# Substitutions in a nanobody against peptide methionine sulfoxide reductase MsrA

Target, MsrA from Pseudomonadota: MTQQAIFAGGCFWCVEAVFNQIKGVEKATSGYINGTTENPTYKEVCTGETGHAEAVKVEFDATVISYEKLLDIFFSIHNPTQLNHQGEDVGTQYRTGIYYLNDEQEQLANKKIAELQPHFAEKIVTEVLPAQTFYPAEDYHQGYLLQNPQNSYCNLVATPKFLKAKVKFEEIWK

Starting nanobody (VHH), numbered sequentially along the chain: QVQLQESGGGLVQAGGSLRLSCAASGNTYSTYRMGWYRQAPGKEREFVAAIAYQGYTLYADSVKGRFTISRDNAKNTVYLQMNSLKPEDTAVYYCASGRGEYWGQGTQVTVSS

Backbone model:
Amino acid sequence: MTQQAIFAGGCFWCVEAVFNQIKGVEKATSGYINGTTENPTYKEVCTGETGHAEAVKVEFDATVISYEKLLDIFFSIHNPTQLNHQGEDVGTQYRTGIYYLNDEQEQLANKKIAELQPHFAEKIVTEVLPAQTFYPAEDYHQGYLLQNPQNSYCNLVATPKFLKAKVKFEEIWK
Amino acid sequence: QVQLQESGGGLVQAGGSLRLSCAASGNTYSTYRMGWYRQAPGKEREFVAAIAYQGYTLYADSVKGRFTISRDNAKNTVYLQMNSLKPEDTAVYYCASGRGEYWGQGTQVTVSS
């Protein structure tokens, strides 16, 4: 039984790569969501004027992996206390967000935030909002981390996050 | 074929200033976030500063208050004003566009005591 979850945790290259390696995740797709424009391009999103966040849509088998486990993964791979940036990536498109598709996802997301807050010195600023239309990003963004192993940004920023996730979630890693 | 070109590096005494420039082609500059990184001998490349198209800036803690990043979107150019330089700032400085889709060749900054 395939379900969907949508997360924004900064640059979607790393987030996509991690989720695509998790047992029970059938596909993770990089895209844009919860802005004010339709059919945005990467260049348009980079202006900050579209309101869209970089996000990953996760298609998963709920009989294999729970939405709650997906939340654990999501919060482990980014800093949810950073506003208008994620690490070195500055701009509102890199904000932290959970875009829920039903009431259960909303309830579980808010519960997870409350459970995690004591572990962070600063307030978790992850927005929890109804998902709007998800717009897949351009094809060259899909699978970018693994296809571009020589990219210096990937090596400095994305690959460390990916390797940390691999160690932490080894039991459910493909 | 040069897509990002740094300039303005050199030798400067501690306490001095330098201004780095990074000229980009329109495709590599575009609406992208632009950033400066640096790499000292024997160390890994580290983040220095970044500026979003919309103007938000971010600085590494080690350079806050001393370095200022700016951009001129009409000239496809990003700048790094480096004041109160320290020997620890000695490195090759690299300009990058977006999330590292493009990197420059680097410019050497050497700060003597």

All structures and binding effects described here are computed predictions, not measurements.

## Round 1: I51M and R99F

Combining I51M in CDR2 with R99F in CDR3 weakens the modelled interaction, and the starting design remains the current lead. The original I51 only grazes target V90, whereas R99 lies against target C11, W13, Y42, D89, Y94 and Y153 and forms a salt bridge with E54. Phenylalanine cannot supply that charge, but the variant has no reliable pose, and either substitution could be responsible.

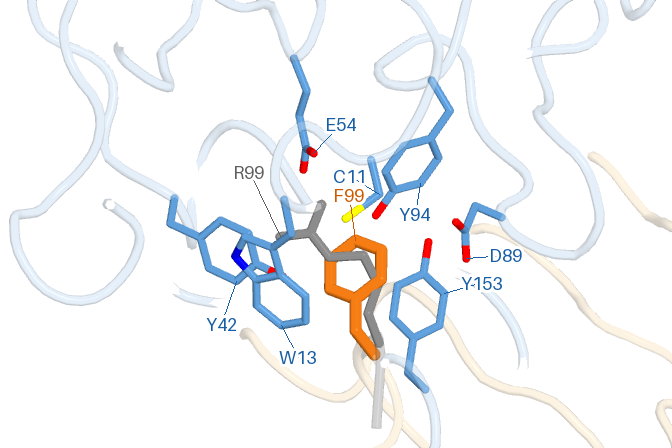
R99F near target C11, W13, Y42, E54, D89, Y94 and Y153, with the old side chain gray, the new one orange and target residues blue. Throughout, dashed lines are the polar contacts of just the one model drawn; the text counts only contacts that most of the models share.

## Round 2: Y29D

With Y29D in CDR1, the nanobody is predicted to bind more tightly, and this variant becomes the current lead. The tyrosine has no consistent partner, while the aspartate forms a salt bridge with target K43. Binder R99 also gains a hydrogen bond to target Y94. The new charge pair plausibly outweighs the loss of binder T31's contacts with target K43, C46 and T47.

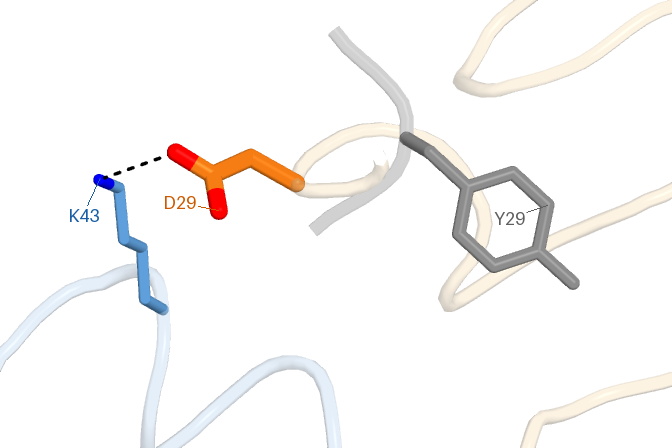
Y29D beside target K43.

## Round 3: Y53R and L58E

The CDR2 pair Y53R and L58E scores below the current lead and is dropped. Binder Y53 rests against target T47, a contact that arginine does not maintain. At position 58, leucine touches target H85 and V90, but glutamate keeps only H85. Lost nonpolar contact at either position could explain the result, as could a new negative charge near target E88.

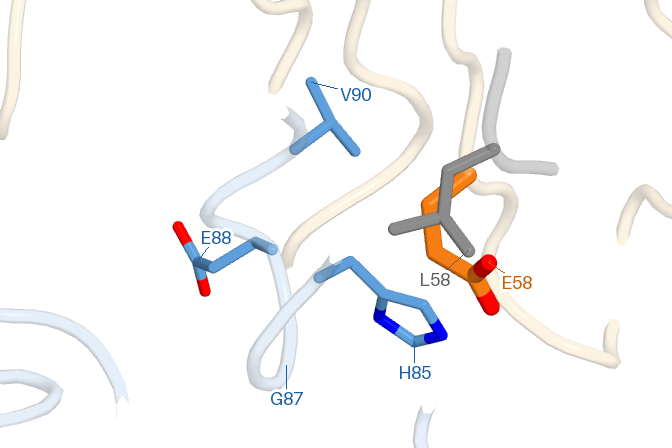
L58E with target H85, G87, E88 and V90.

## Round 4: T31N

T31N in CDR1 is predicted to bind worse, so threonine stays. Neither side chain holds a persistent contact with the target in this background. The hydrogen bonds from binder R99 to target Y94 and from the binder G100 backbone to target S152 disappear, suggesting an indirect effect that the contacts at position 31 do not explain.

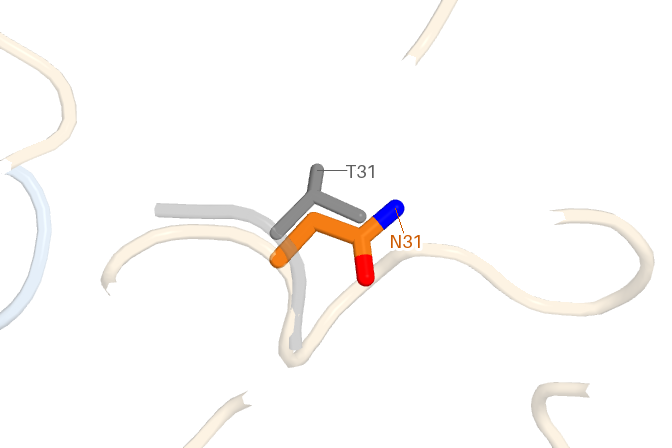
T31N, with no target residue close enough to be drawn.

## Round 5: I51P

The modelled interaction becomes much weaker with I51P, which is discarded. Isoleucine makes only marginal contact with target V90, yet the proline variant cannot be placed reliably on the target. Position 51 may matter mainly for supporting CDR2, a role poorly suited to proline's constrained backbone and missing amide hydrogen.

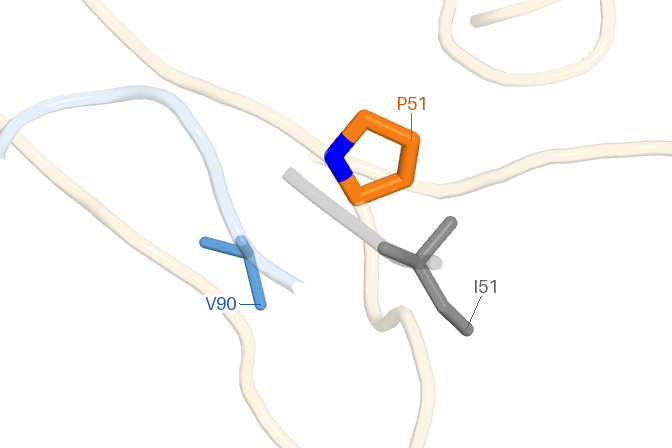
I51P near target V90.

## Round 6: Y32D and G98P

Together, Y32D in CDR1 and G98P in CDR3 score above the current lead, and both are carried forward. Position 32 trades ring contacts with target C46 and T47 for a hydrogen bond to target Y42. Proline meets target Y153, where glycine has no regular contact, and may also stiffen CDR3. Binder T31 recovers its hydrogen bond to the target K43 backbone. The benefit cannot be assigned to either substitution alone.

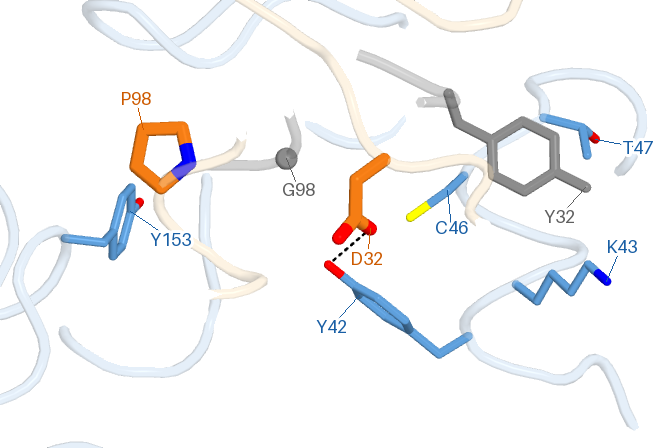
Y32D and G98P with target Y42, K43, C46, T47 and Y153.

## Round 7: I51Y

I51Y is predicted to bind far more weakly, leaving the current lead unchanged. The variant yields no dependable pose, and losing isoleucine's slight contact with target V90 seems too little to account for this. A large aromatic ring may fit poorly into the space that isoleucine fills at the base of CDR2.

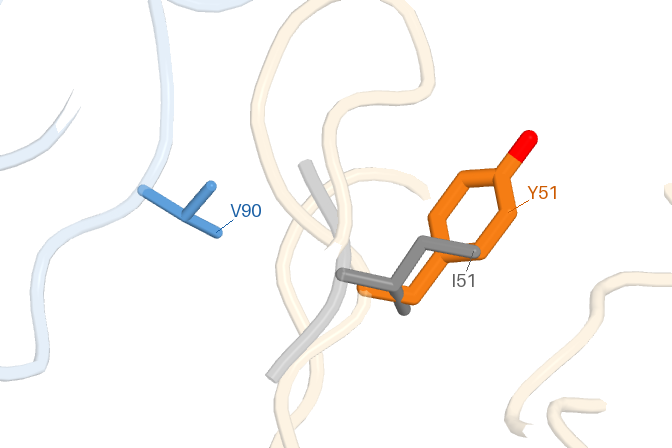
I51Y near target V90, with the variant laid onto the earlier design's pose.

## Round 8: R33I

The CDR1 substitution R33I scores far below the current lead and is rejected. Arginine lies along target E88, donates a hydrogen bond to its backbone and forms a salt bridge with target D89. The isoleucine variant has no trustworthy pose. A short hydrocarbon side chain offers these acidic residues no polar partner, which probably contributes to the decline.

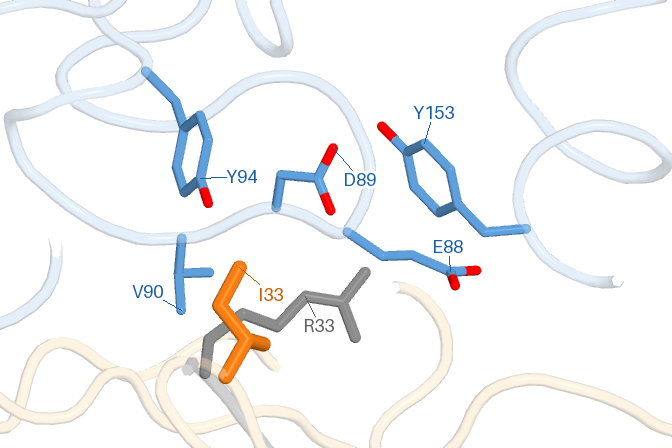
R33I with target E88, D89, V90, Y94 and Y153.

## Round 9: L58F

Predicted binding is much worse with L58F, so leucine is retained. Phenylalanine preserves leucine's contacts with target H85, E88 and V90 and adds G87, while binder R33 gains a salt bridge to target E88. These contacts do not explain the outcome, although a rigid ring may fit this loop less comfortably than leucine does.

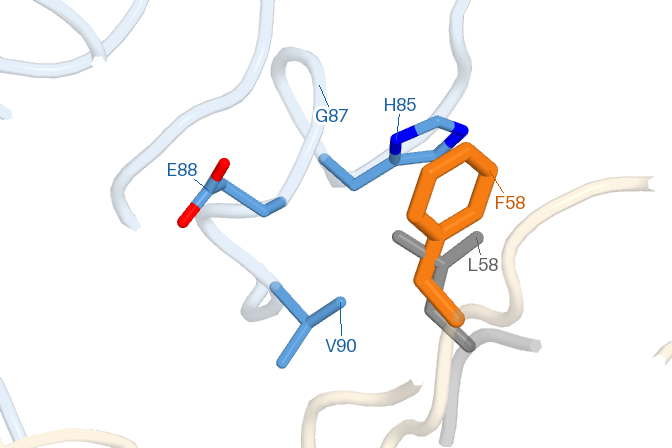
L58F against target H85, G87, E88 and V90.

## Round 10: S30L and T31N

Pairing S30L with T31N in CDR1 strengthens the modelled interaction and gives the new current lead. Neither serine nor leucine at position 30 engages the target consistently. N31 keeps threonine's hydrogen bond to the target K43 backbone and its contact with T47, but has less contact with K43 and C46. The contacts offer no clear reason for the gain. Since T31N alone scores below the lead in round 4, the difference may come from L30 or from the D32 and P98 acquired in between.

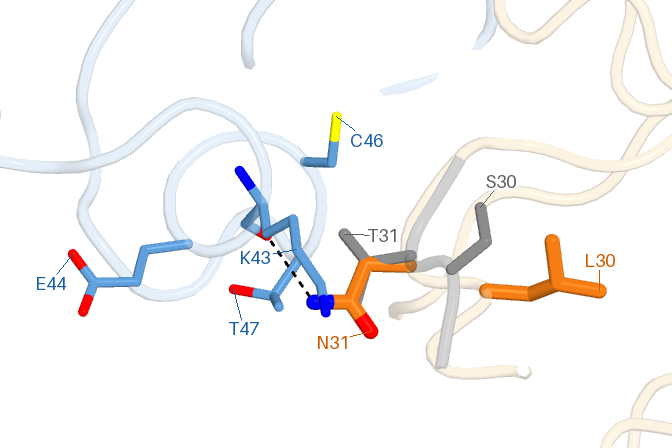
S30L and T31N near target K43, E44, C46 and T47.

## Round 11: I51L

Although chemically conservative, I51L is predicted to bind much worse and is not kept. Both isomers merely brush target V90, and the variant even adds a hydrogen bond from binder Q54 to target Q93, so the contacts leave the loss unexplained. Taken with the other substitutions here, the result suggests that isoleucine's particular β-branched shape helps to position CDR2.

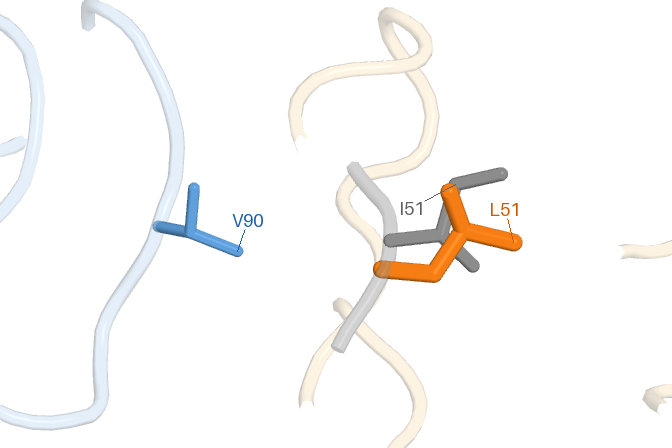
I51L near target V90.

## Round 12: Y56M

The nanobody carrying Y56M in CDR2 is predicted to bind better and takes over as the current lead. Tyrosine sits against target T92, whereas methionine reaches N84 and V90. Binder Q54 gains contact with target E49, and binder P98 loses contact with target Y153. A flexible, nonpolar chain may settle beside V90 more readily than the tyrosine ring can.

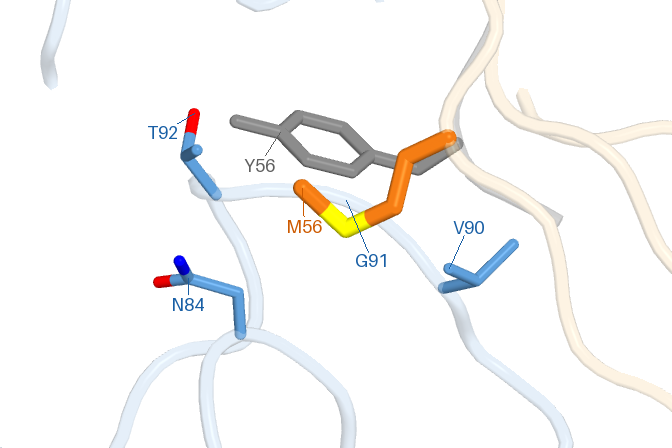
Y56M with target N84, V90, G91 and T92.

## Round 13: N31H and L58W

N31H with L58W gives a weaker modelled interaction, and neither is adopted. Asparagine hydrogen-bonds to the target K43 backbone and touches C46 and T47, while histidine only skims all three. Tryptophan retains leucine's contacts with target H85 and V90 but loses E88. Binder D32 also loses its hydrogen bond to target Y94. Either ring could be too bulky for its site.

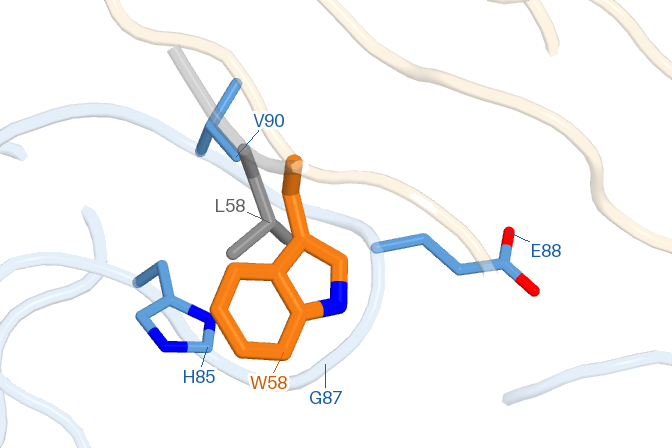
L58W with target H85, G87, E88 and V90.

## Round 14: M56V and R99Y

The variant with M56V and R99Y scores well below the current lead and is set aside. Its placement on the target is uncertain. Valine has less reach than the methionine that touches target N84 and V90. Tyrosine cannot reproduce arginine's salt bridge to target E54, which accompanies hydrogen bonds to target Y42 and Y94. Both changes could contribute.

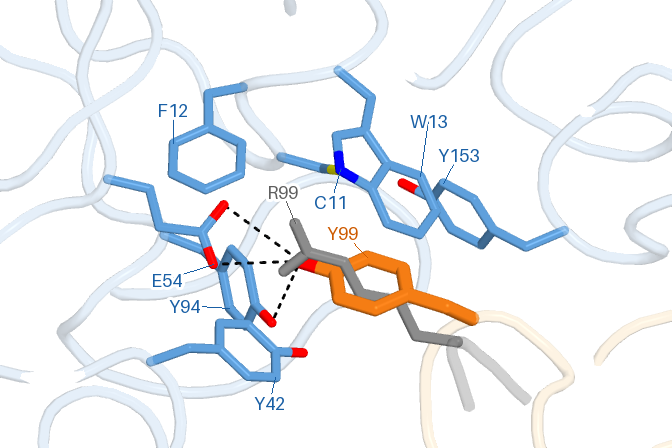
R99Y among target C11, F12, W13, Y42, E54, Y94 and Y153.

## Round 15: Y53N and L58D

With Y53N and L58D, predicted binding is far weaker, and the current lead stands. Asparagine keeps tyrosine's contact with target T47 and adds a hydrogen bond to its backbone. Aspartate, however, makes only glancing contact with target H85, E88 and V90, which leucine covers. A short acidic side chain near E88 is a plausible liability, though the pair does not isolate it.

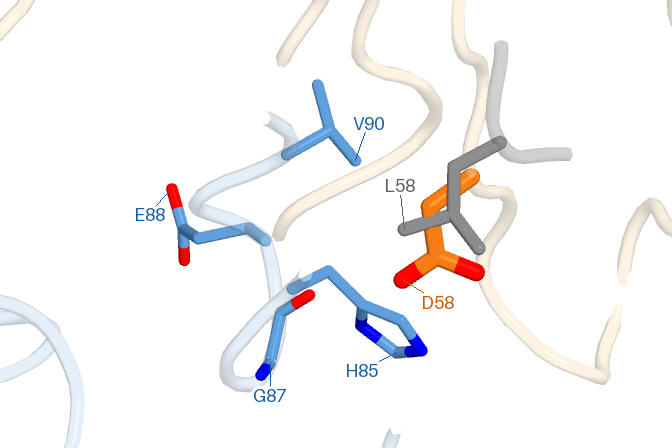
L58D near target H85, G87, E88 and V90.

## Round 16: L58S and R99Y

L58S combined with R99Y also scores far below the current lead, so both are dropped. Serine gives up leucine's contacts with target H85 and E88 and scarcely reaches V90. Y99 occupies much of arginine's site, touching target C11, W13 and Y153 and hydrogen-bonding to D89 and Y94, but the salt bridge to target E54 is gone. The new bonds apparently cannot offset the combined losses.

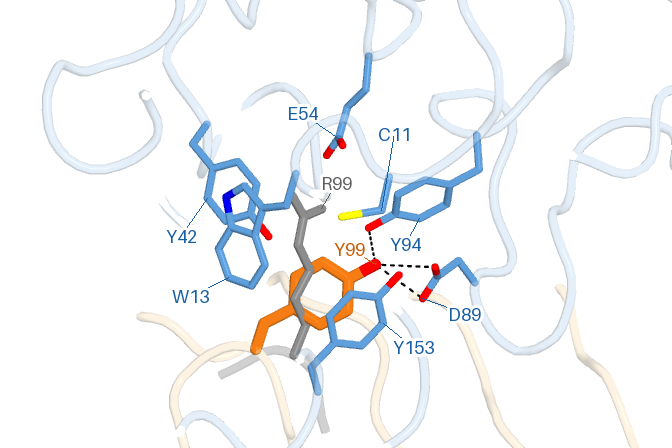
R99Y with target C11, W13, Y42, E54, D89, Y94 and Y153.

## Round 17: R33Y and M56T

R33Y with M56T leaves the modelled interaction about the same, and the current lead is kept. Tyrosine replaces arginine's salt bridge to target D89 with a hydrogen bond, loses the bond to the E88 backbone and adds contacts with V90 and Y94. Threonine keeps methionine's contact with target V90 but not N84. Position 33 therefore seems able to do without a positive charge, at least alongside T56, when its side chain can still hydrogen-bond to D89.

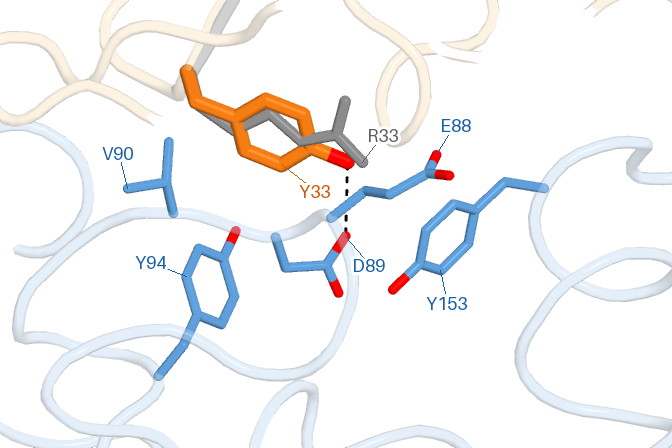
R33Y with target E88, D89, V90, Y94 and Y153.

## The final design

The best design is the lead from round 12, carrying Y29D, S30L, T31N, Y32D, Y56M and G98P. It is predicted to bind far better than the starting nanobody, and its interface is modelled with confidence.

Final sequence: QVQLQESGGGLVQAGGSLRLSCAASGNTDLNDRMGWYRQAPGKEREFVAAIAYQGMTLYADSVKGRFTISRDNAKNTVYLQMNSLKPEDTAVYYCASPRGEYWGQGTQVTVSS

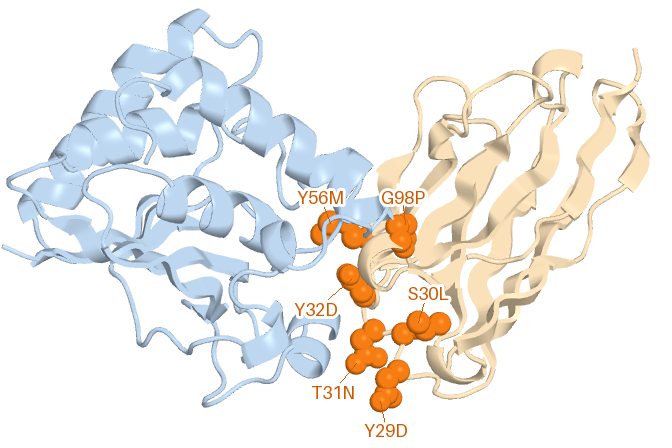
The final complex, with the target pale blue, the binder pale orange and side chains that differ from the start shown as orange spheres.

## What the predictions favor against MsrA

The predictions favor arginine at binder position 99, reaching among target C11, W13, Y42, Y94 and Y153 to pair with E54. Every variant with an aromatic residue there scores below its lead, although each carries a second substitution.

Along target K43 to T47, compact polar CDR1 residues are favored. Binder D29 pairs with K43, N31 hydrogen-bonds to the K43 backbone, and D32 touches C46 while bonding to target Y94. Binder Y53 covers target T47. The gains involving N31 and D32 come only in combination, with L30 and P98 respectively.

The target loop from N84 to V90 calls for both polar and nonpolar partners. Its E88 and D89 suit a long hydrogen-bond donor at binder position 33, either arginine or possibly tyrosine, supported by framework Y37 and F47 at E88. Target V90 suits the nonpolar side chains of binder A52, M56 and L58.

The predictions argue against isoleucine at binder position 33 and phenylalanine at 58 and, less directly, against tryptophan, serine or an acidic residue at 58. They also favor leaving binder I51 alone: it hardly meets the target, yet even leucine in its place greatly weakens the modelled interaction.